User: The target is the DUF1476 domain-containing protein from Pseudomonadota: MTTFDEREQAFENKFKHDEELQFRIFARRAKLIGLWAAGHLGLDGEDAAGYARQIVDVDFAEPGHRDILRRIHEDFQAKGVDISEHRIEKEMEILLEEARRQIYES
The starting design is a nanobody: QVQLVESGGGLVQAGGSLRLSCAASGFTLSEYAAAWYRQAPGKEREWVAAISSYSGITKYADSVKGRFTISRDNAKNTVYLQMNSLKPEDTAVYYCYVLADEEYWGQGTQVTVSA

Predicted complex (target, then binder):
């Protein structure tokens, strides 16, 4: 279990009985990391938005959210984008807090 | 303009069934994940079910799992919630939700389950 997995589990445990906030926050983060990744893949406009929507769907598949990391890293490798899985993990951590802020402040 | 309109609520006896509809206008619903929420009097709004945009994956709150089914009909630009084996504790206003560029909520439809 990685530090990323431990932090994800702690967030889920903290909000376990408030499934509305948890769902909205994780969905928003998936959108944000998808848009971030789309930028590195050279996508813009509707192509970037479409990529972000695919990432949101990937997040539906499994708890723990590692499928997002795997999918983005694979797409980066296919396009020659030299960004490590660790860097993607750090961005997801930053964007979890940003997603929480957006949901609470909206 | 974006609009979500719920329908299909009503009064039903315990053990009965209802199907809620959420019709979307102003955007293509199939491009986005959708969810149902509910709020009982004096309680906080709670998540009930969600459906993915492309993959057909569905998720349910433990309290409704096995009794409720979320689905979508993209040709009708509509999301459904089939509610079976209804209990008095399912009484609530049910809201449709979509995460697009912004969060969109419907106006709600009342479901009342009598003992």
């Amino acid at each position: 279990m990685t530090t990323f997995d431990e932090r994800e589990q702690a967030f889920e445990n903290k909000f376990k009985h408030d499934e509305e906030l948890q769902f909205r926050i994780f969905a928003r983060r998936a959108k944000l990391i998808g848009l971030w990744a789309a930028g590195h893949l050279g996508l813009d406009g509707e192509d970037a938005a479409g990529y972000a929507r695919q990432i949101v769907d990937v997040d539906f598949a499994e708890p723990g959210h590692r499928d997002i990391l795997r999918r983005i890293h694979e797409d980066f490798q296919a396009k020659g984008v030299d960004i490590s899985e660790h860097r993607i993990e750090k961005e997801m951590e930053i964007l979890l807090e940003e997603a929480r802020r957006q949901i609470y402040e909206s | 303009q974006v609009q979500l309109v719920e329908s299909g609520g009503g009064l039903v006896q315990a053990g009965g069934s209802l199907r809620l509809s959420c019709a979307a206008s102003g955007f293509t619903l199939s491009e986005y994940a959708a969810a149902w929420y509910r709020q009982a009097p004096g309680k906080e709004r709670e998540w009930v079910a969600a459906i993915s945009s492309y993959s057909g994956i569905t998720k349910y709150a433990d309290s409704v799992k096995g009794r409720f089914t979320i689905s979508r009909d993209n040709a009708k630009n509509t999301v459904y919630l089939q509610m079976n084996s209804l209990k008095p504790e399912d009484t609530a206003v049910y809201y449709c939700y979509v995460l697009a560029d912004e969060e969109y909520w419907g106006q709600g439809t009342q479901v009342t389950v009598s003992a």
Structures and binding changes alike are computed, from a model that scores predicted interfaces; nothing here is measured. Residues are numbered sequentially along each chain. With the starting design as the baseline, what do the mutations S52L in CDR2 and Y97W in CDR3 do?

Model: The pair ranks worse than the baseline. S52 lies against the target's F60, and L52 touches both F60 and D57 of the target. W97 keeps Y97's contacts with target F23 and R24. The losses are around them: the binder's A33, A50 and I57 all let go of F60, while Y54 gains only a contact with target Q54. A plausible reason is that leucine is too bulky here and disturbs the close packing around F60. The baseline stays as it is.

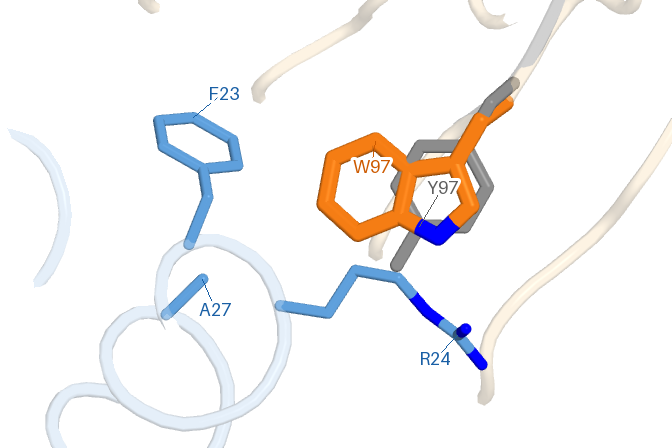
Y97W beside target residues F23, R24 and A27, with the old side chain in gray, the new one in orange and the target in blue. In every panel, a dashed line is a polar contact in that particular model; the discussion ignores those that don't recur across predictions.

User: What about Y32F in CDR1 together with S52Y in CDR2?

Model: This design is far less likely to bind, by the model. In the baseline, Y32 rests on the target's R53 and S52 on its F60. The model gives no trustworthy placement for the mutated residues, so their new contacts are unknown. Tyrosine is much larger than serine, so crowding at position 52 is a reasonable suspicion, but the two mutations are not separated. Neither is kept.

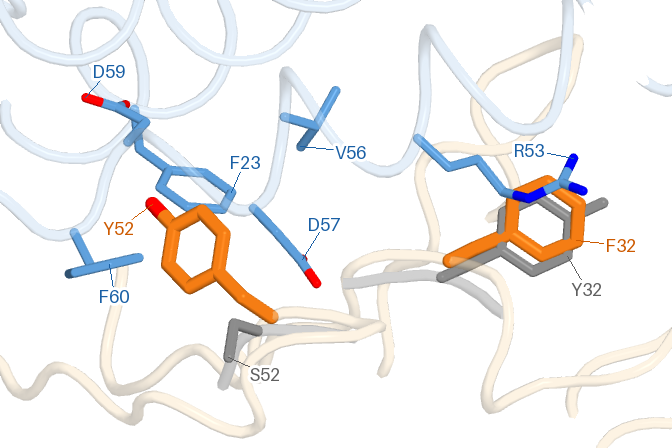
S52Y and Y32F near target residues F23, R53, V56, D57, D59 and F60.

User: Then A50E and S52N, both in CDR2?

Model: Predicted binding is far weaker. A50 is a small residue tucked against two target phenylalanines, F23 and F60, and S52 also touches F60. The variant's pose is too uncertain to read new contacts from. Glutamate is both larger than alanine and charged, which probably suits a greasy pocket poorly. How much N52 contributes can't be told. The baseline is unchanged.

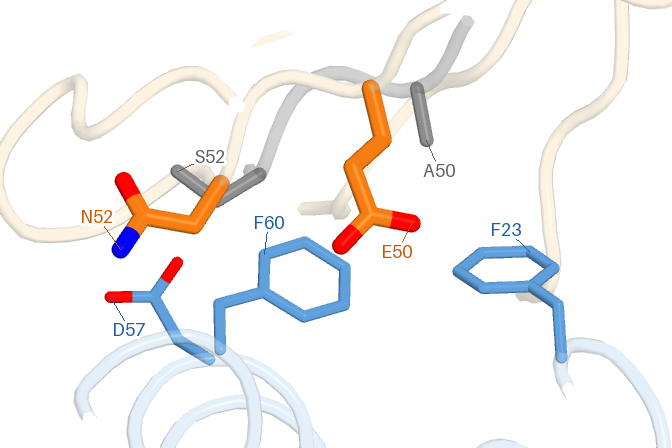
A50E and S52N near target residues F23, D57 and F60.

User: And K59I in CDR2 with E103I in CDR3?

Model: The modelled interface deteriorates badly. K59 packs on the target's F60 and its side chain hydrogen-bonds to the backbone there, while E103 forms a salt bridge with target R24. Isoleucine can make neither polar contact, and losing the charge pairing with R24 likely hurts. What replaces these contacts is unclear, since the new pose is unreliable. Both original residues stay.

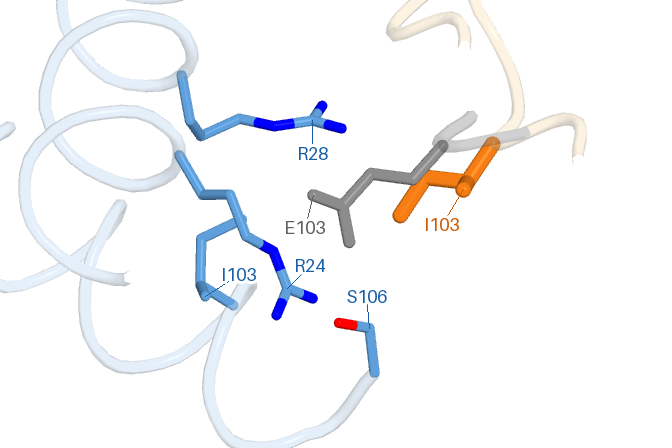
E103I near target residues R24, R28, I103 and S106.

User: How does the design with S53L and I57S, both in CDR2, compare?

Model: It ranks worse, though not as drastically as the previous one. S53 hydrogen-bonds to the target's D57 through both its backbone and its side chain, and I57 packs on target F60 and A61. The model can't place the new residues with confidence. Serine at 57 is probably too short to cover F60 as isoleucine does, but L53 may share the blame. The baseline holds.

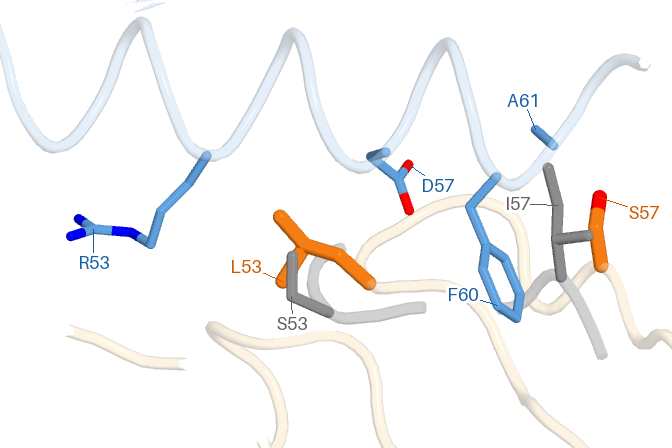
S53L and I57S near target residues R53, D57, F60 and A61.

User: Next, S52K and Y54K, which put two lysines in CDR2?

Model: By the model, this one is much less likely to bind. S52 sits on the target's F60; Y54 packs on target D57 and makes a backbone hydrogen bond to it. Lysines near an aspartate might look attractive on paper, so charge alone doesn't account for the result. Lysine's length where a small serine meets F60 is one possible cause, but no dependable pose shows where either lysine goes. The mutations are dropped.

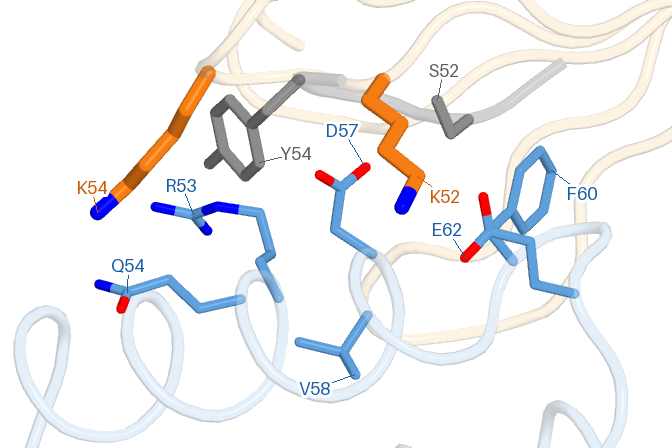
S52K and Y54K near target residues R53, Q54, D57, V58, F60 and E62.

User: What happens with E31T in CDR1 and A50W in CDR2?

Model: Predicted binding is weaker. E31 has a salt bridge and a backbone hydrogen bond to the target's R53, although target E46, a like charge, is also close. A50 fits against target F23 and F60. Tryptophan is aromatic, like those two residues, but probably too big for a spot filled by alanine. T31 also gives up the charge that pairs with R53, and the uncertain pose doesn't say which change matters more. The baseline remains.

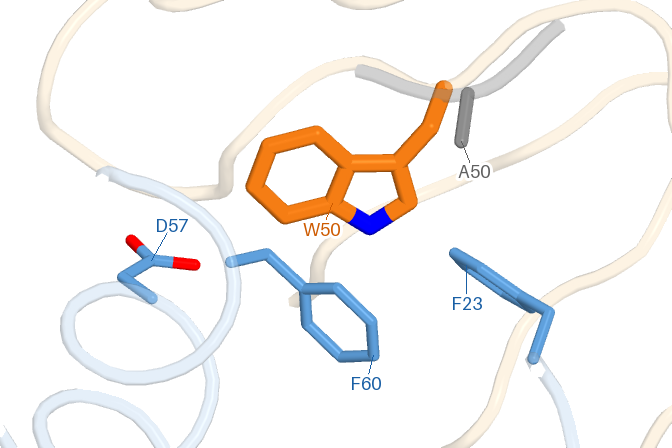
A50W near target residues F23, D57 and F60.

User: And E31D in CDR1 with S53W in CDR2?

Model: Again the design ranks worse. D31 keeps the negative charge that E31 uses to pair with the target's R53, on a shorter side chain. S53 is the residue bonded to target D57 by backbone and side chain, and a bulky tryptophan may not fit in its place. That is only a guess, because the new contacts can't be read reliably. Nothing is carried forward.

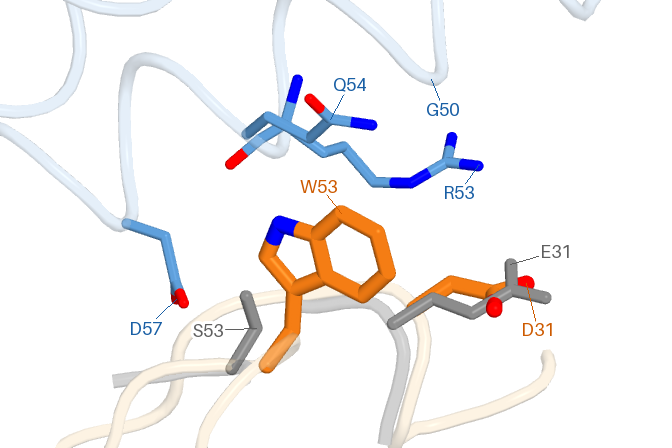
S53W and E31D near target residues G50, R53, Q54 and D57.

User: Now I57K in CDR2 and L99D in CDR3?

Model: Predicted binding is stronger, and both mutations join the baseline. L99 packs on the target's A27 and R28; D99 instead forms salt bridges with target R28 and K31. K57 still packs on F60 but gives up A61. There are costs: K59 loses its hydrogen bond to the backbone of F60, and D101 loses its backbone hydrogen bond to K31. The likeliest gain is the acid placed among basic target residues, though K57 arrives at the same time.

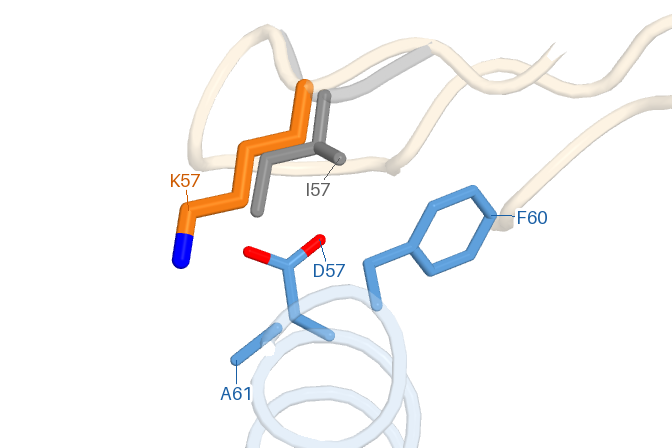
I57K near target residues D57, F60 and A61.

User: On that new baseline, what do E31D in CDR1 and S53P in CDR2 do?

Model: The modelled interface improves, so D31 and P53 are kept too. D31 still packs on the target's R53 but no longer forms the salt bridge E31 had. P53 trades S53's hydrogen bonds to target D57 for packing on V56 and D57, and Y54 loses its backbone hydrogen bond to D57. Meanwhile S52 now touches D57, and the binder's K57 gains a salt bridge with D57 and a hydrogen bond to its backbone. That new pairing of opposite charges may outweigh the losses. E31D also appears in the weaker design with S53W, so its effect seems to depend on its company.

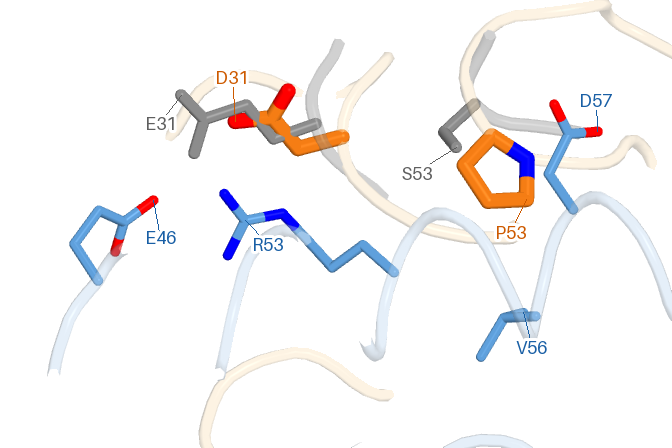
S53P and E31D near target residues E46, R53, V56 and D57.

User: What about S52T in CDR2 with D99K in CDR3?

Model: This design ranks far worse. In the current baseline, S52 hydrogen-bonds to the target's D57 and packs on D57 and F60, while D99 has its salt bridge with target R28. K99 reverses that charge, putting a lysine near R28 and K31, where repulsion is the natural suspect. T52 is a milder change, but it isn't tested alone, and the variant has no dependable pose. D99 and S52 stay.

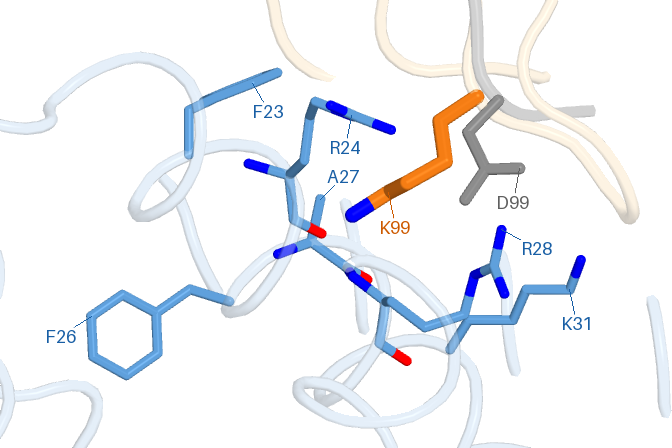
D99K, laid onto the earlier design's pose, near target residues F23, R24, F26, A27, R28 and K31.

User: Then D31R in CDR1 and K57R in CDR2?

Model: The design is more likely to bind, by the model, and R31 and R57 enter the baseline. R57 keeps the salt bridge with the target's D57 and the packing on F60 and A61, but loses the hydrogen bond to D57's backbone. R31 still packs on target R53, now with like charges close together, which would normally be unfavorable. The listed contacts therefore don't explain the improvement, and it can't be assigned to either arginine.

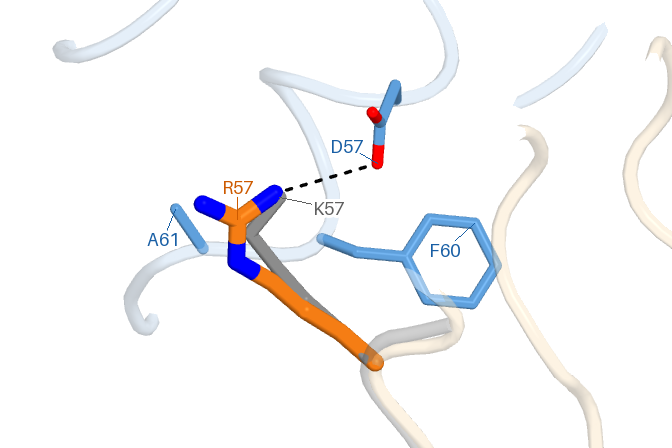
K57R near target residues D57, F60 and A61.

User: How about S52K in CDR2 and Y97P in CDR3?

Model: Predicted binding drops sharply. S52 holds its hydrogen bond to the target's D57 and its packing on D57 and F60; Y97 packs on target R24. Proline has no aromatic ring to lay on R24, and lysine is much longer than serine, so either change could do harm. Without a reliable pose, the shares can't be divided. The baseline is unaltered.

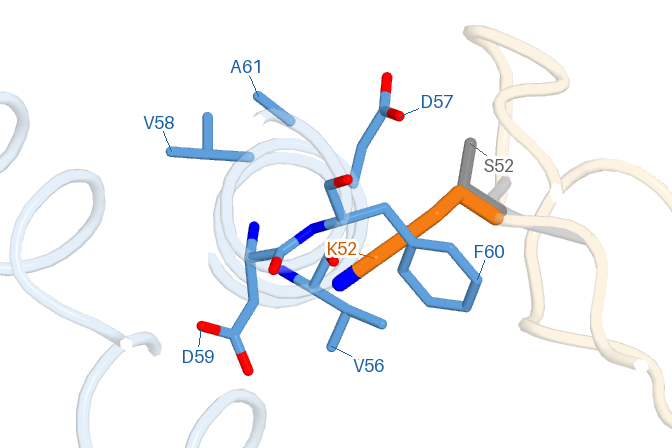
S52K, laid onto the earlier design's pose, near target residues V56, D57, V58, D59, F60 and A61.

User: And S52R with K59V, both in CDR2?

Model: The interface is predicted to be far poorer. S52 makes the contacts with the target's D57 and F60 just described, and K59 packs on F60. Arginine could in principle pair with D57, yet its size probably works against it in serine's place. V59 also gives up lysine's long, charged side chain. The new arrangement is too uncertain to show which matters, and both mutations are discarded.

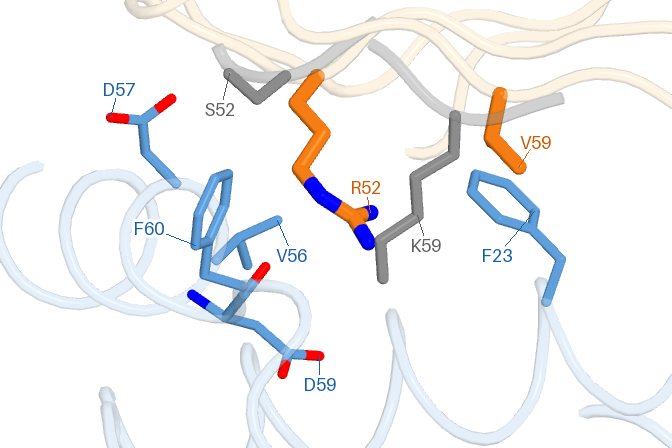
S52R and K59V near target residues F23, V56, D57, D59 and F60.

User: What do P53V and Y54W do, also in CDR2?

Model: They make the design rank far worse, and this time the new contacts are readable. V53 gains a backbone hydrogen bond to the target's D57 but loses V56. W54 gains one to D57 as well, yet gives up Y54's hydrogen bond to and packing on target R53. Nearby, S52 stops packing on D57 and R57 loses its salt bridge with it. Losing that charge pairing is a likely part of the damage. P53 and Y54 stay.

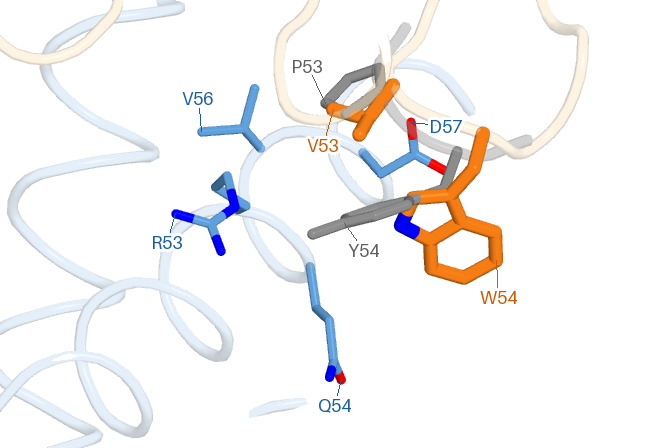
Y54W and P53V near target residues R53, Q54, V56 and D57.

User: And R31F in CDR1 with E103N in CDR3?

Model: Predicted binding is much weaker. F31 still packs on the target's R53 and removes the like-charge clash. E103 has a salt bridge with target R24 and a hydrogen bond to S106; N103 keeps the bond to S106 and adds one to R28, while Y97 gains one to R24. Neutral asparagine can't replace the salt bridge, which may be the main loss, although R31F isn't ruled out. The baseline stands.

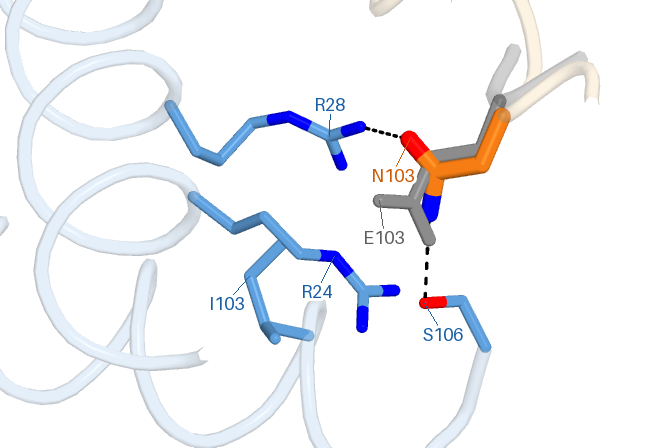
E103N near target residues R24, R28, I103 and S106.

User: So which design ranks best overall, and how does it differ from the start?

Model: It is the baseline carrying R31, P53, R57 and D99, in place of E31, S53, I57 and L99. The model ranks it far better than the starting design, with a confident predicted interface.
Its sequence is: QVQLVESGGGLVQAGGSLRLSCAASGFTLSRYAAAWYRQAPGKEREWVAAISPYSGRTKYADSVKGRFTISRDNAKNTVYLQMNSLKPEDTAVYYCYVDADEEYWGQGTQVTVSA

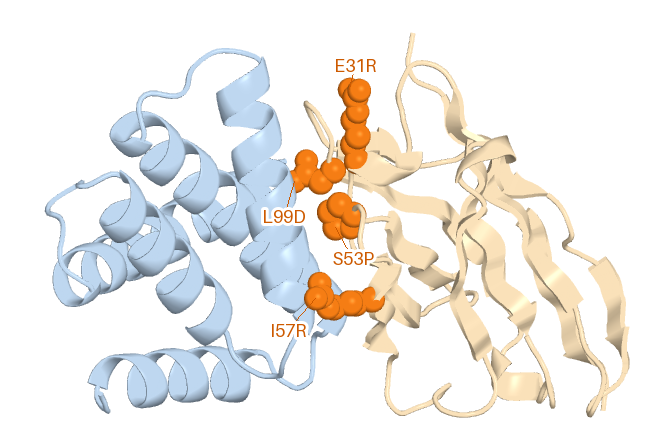
The whole final complex, with the target in pale blue, the binder in pale orange and the side chains changed from the start as orange spheres.

User: What does this target want from a binder, then?

Model: The predictions favor small residues facing the target's F23 and F60. A50 and S52 fill that role, and every replacement tried there is larger and belongs to a design that ranks worse. Partners always change too, so this is a strong hint, not proof.

Around that core, charge should be matched. The target's R24, R28 and K31 favor acids: E103 pairs with R24, and both designs that neutralize it fall far behind. D99 pairs with R28; it arrives in a better design, and its reversal to lysine appears in a far worse one. Target D57 favors a long basic residue at 57, where K and then R come with gains and short serine with a loss.

Beside D57, proline at 53 appears in an improved design, while L, W and V do not. The predictions also favor keeping Y54 on R53 and D57, Y97 on R24, and K59 on F60. Position 31 is the puzzle: R is in the best design despite sitting near R53, so simple charge rules don't settle it.

What to avoid is bulk at 50 or 52, a basic residue at 99, and loss of the acid at 103. All of this rests on paired mutations and computed interfaces, so each point is best treated as a hypothesis to test one mutation at a time.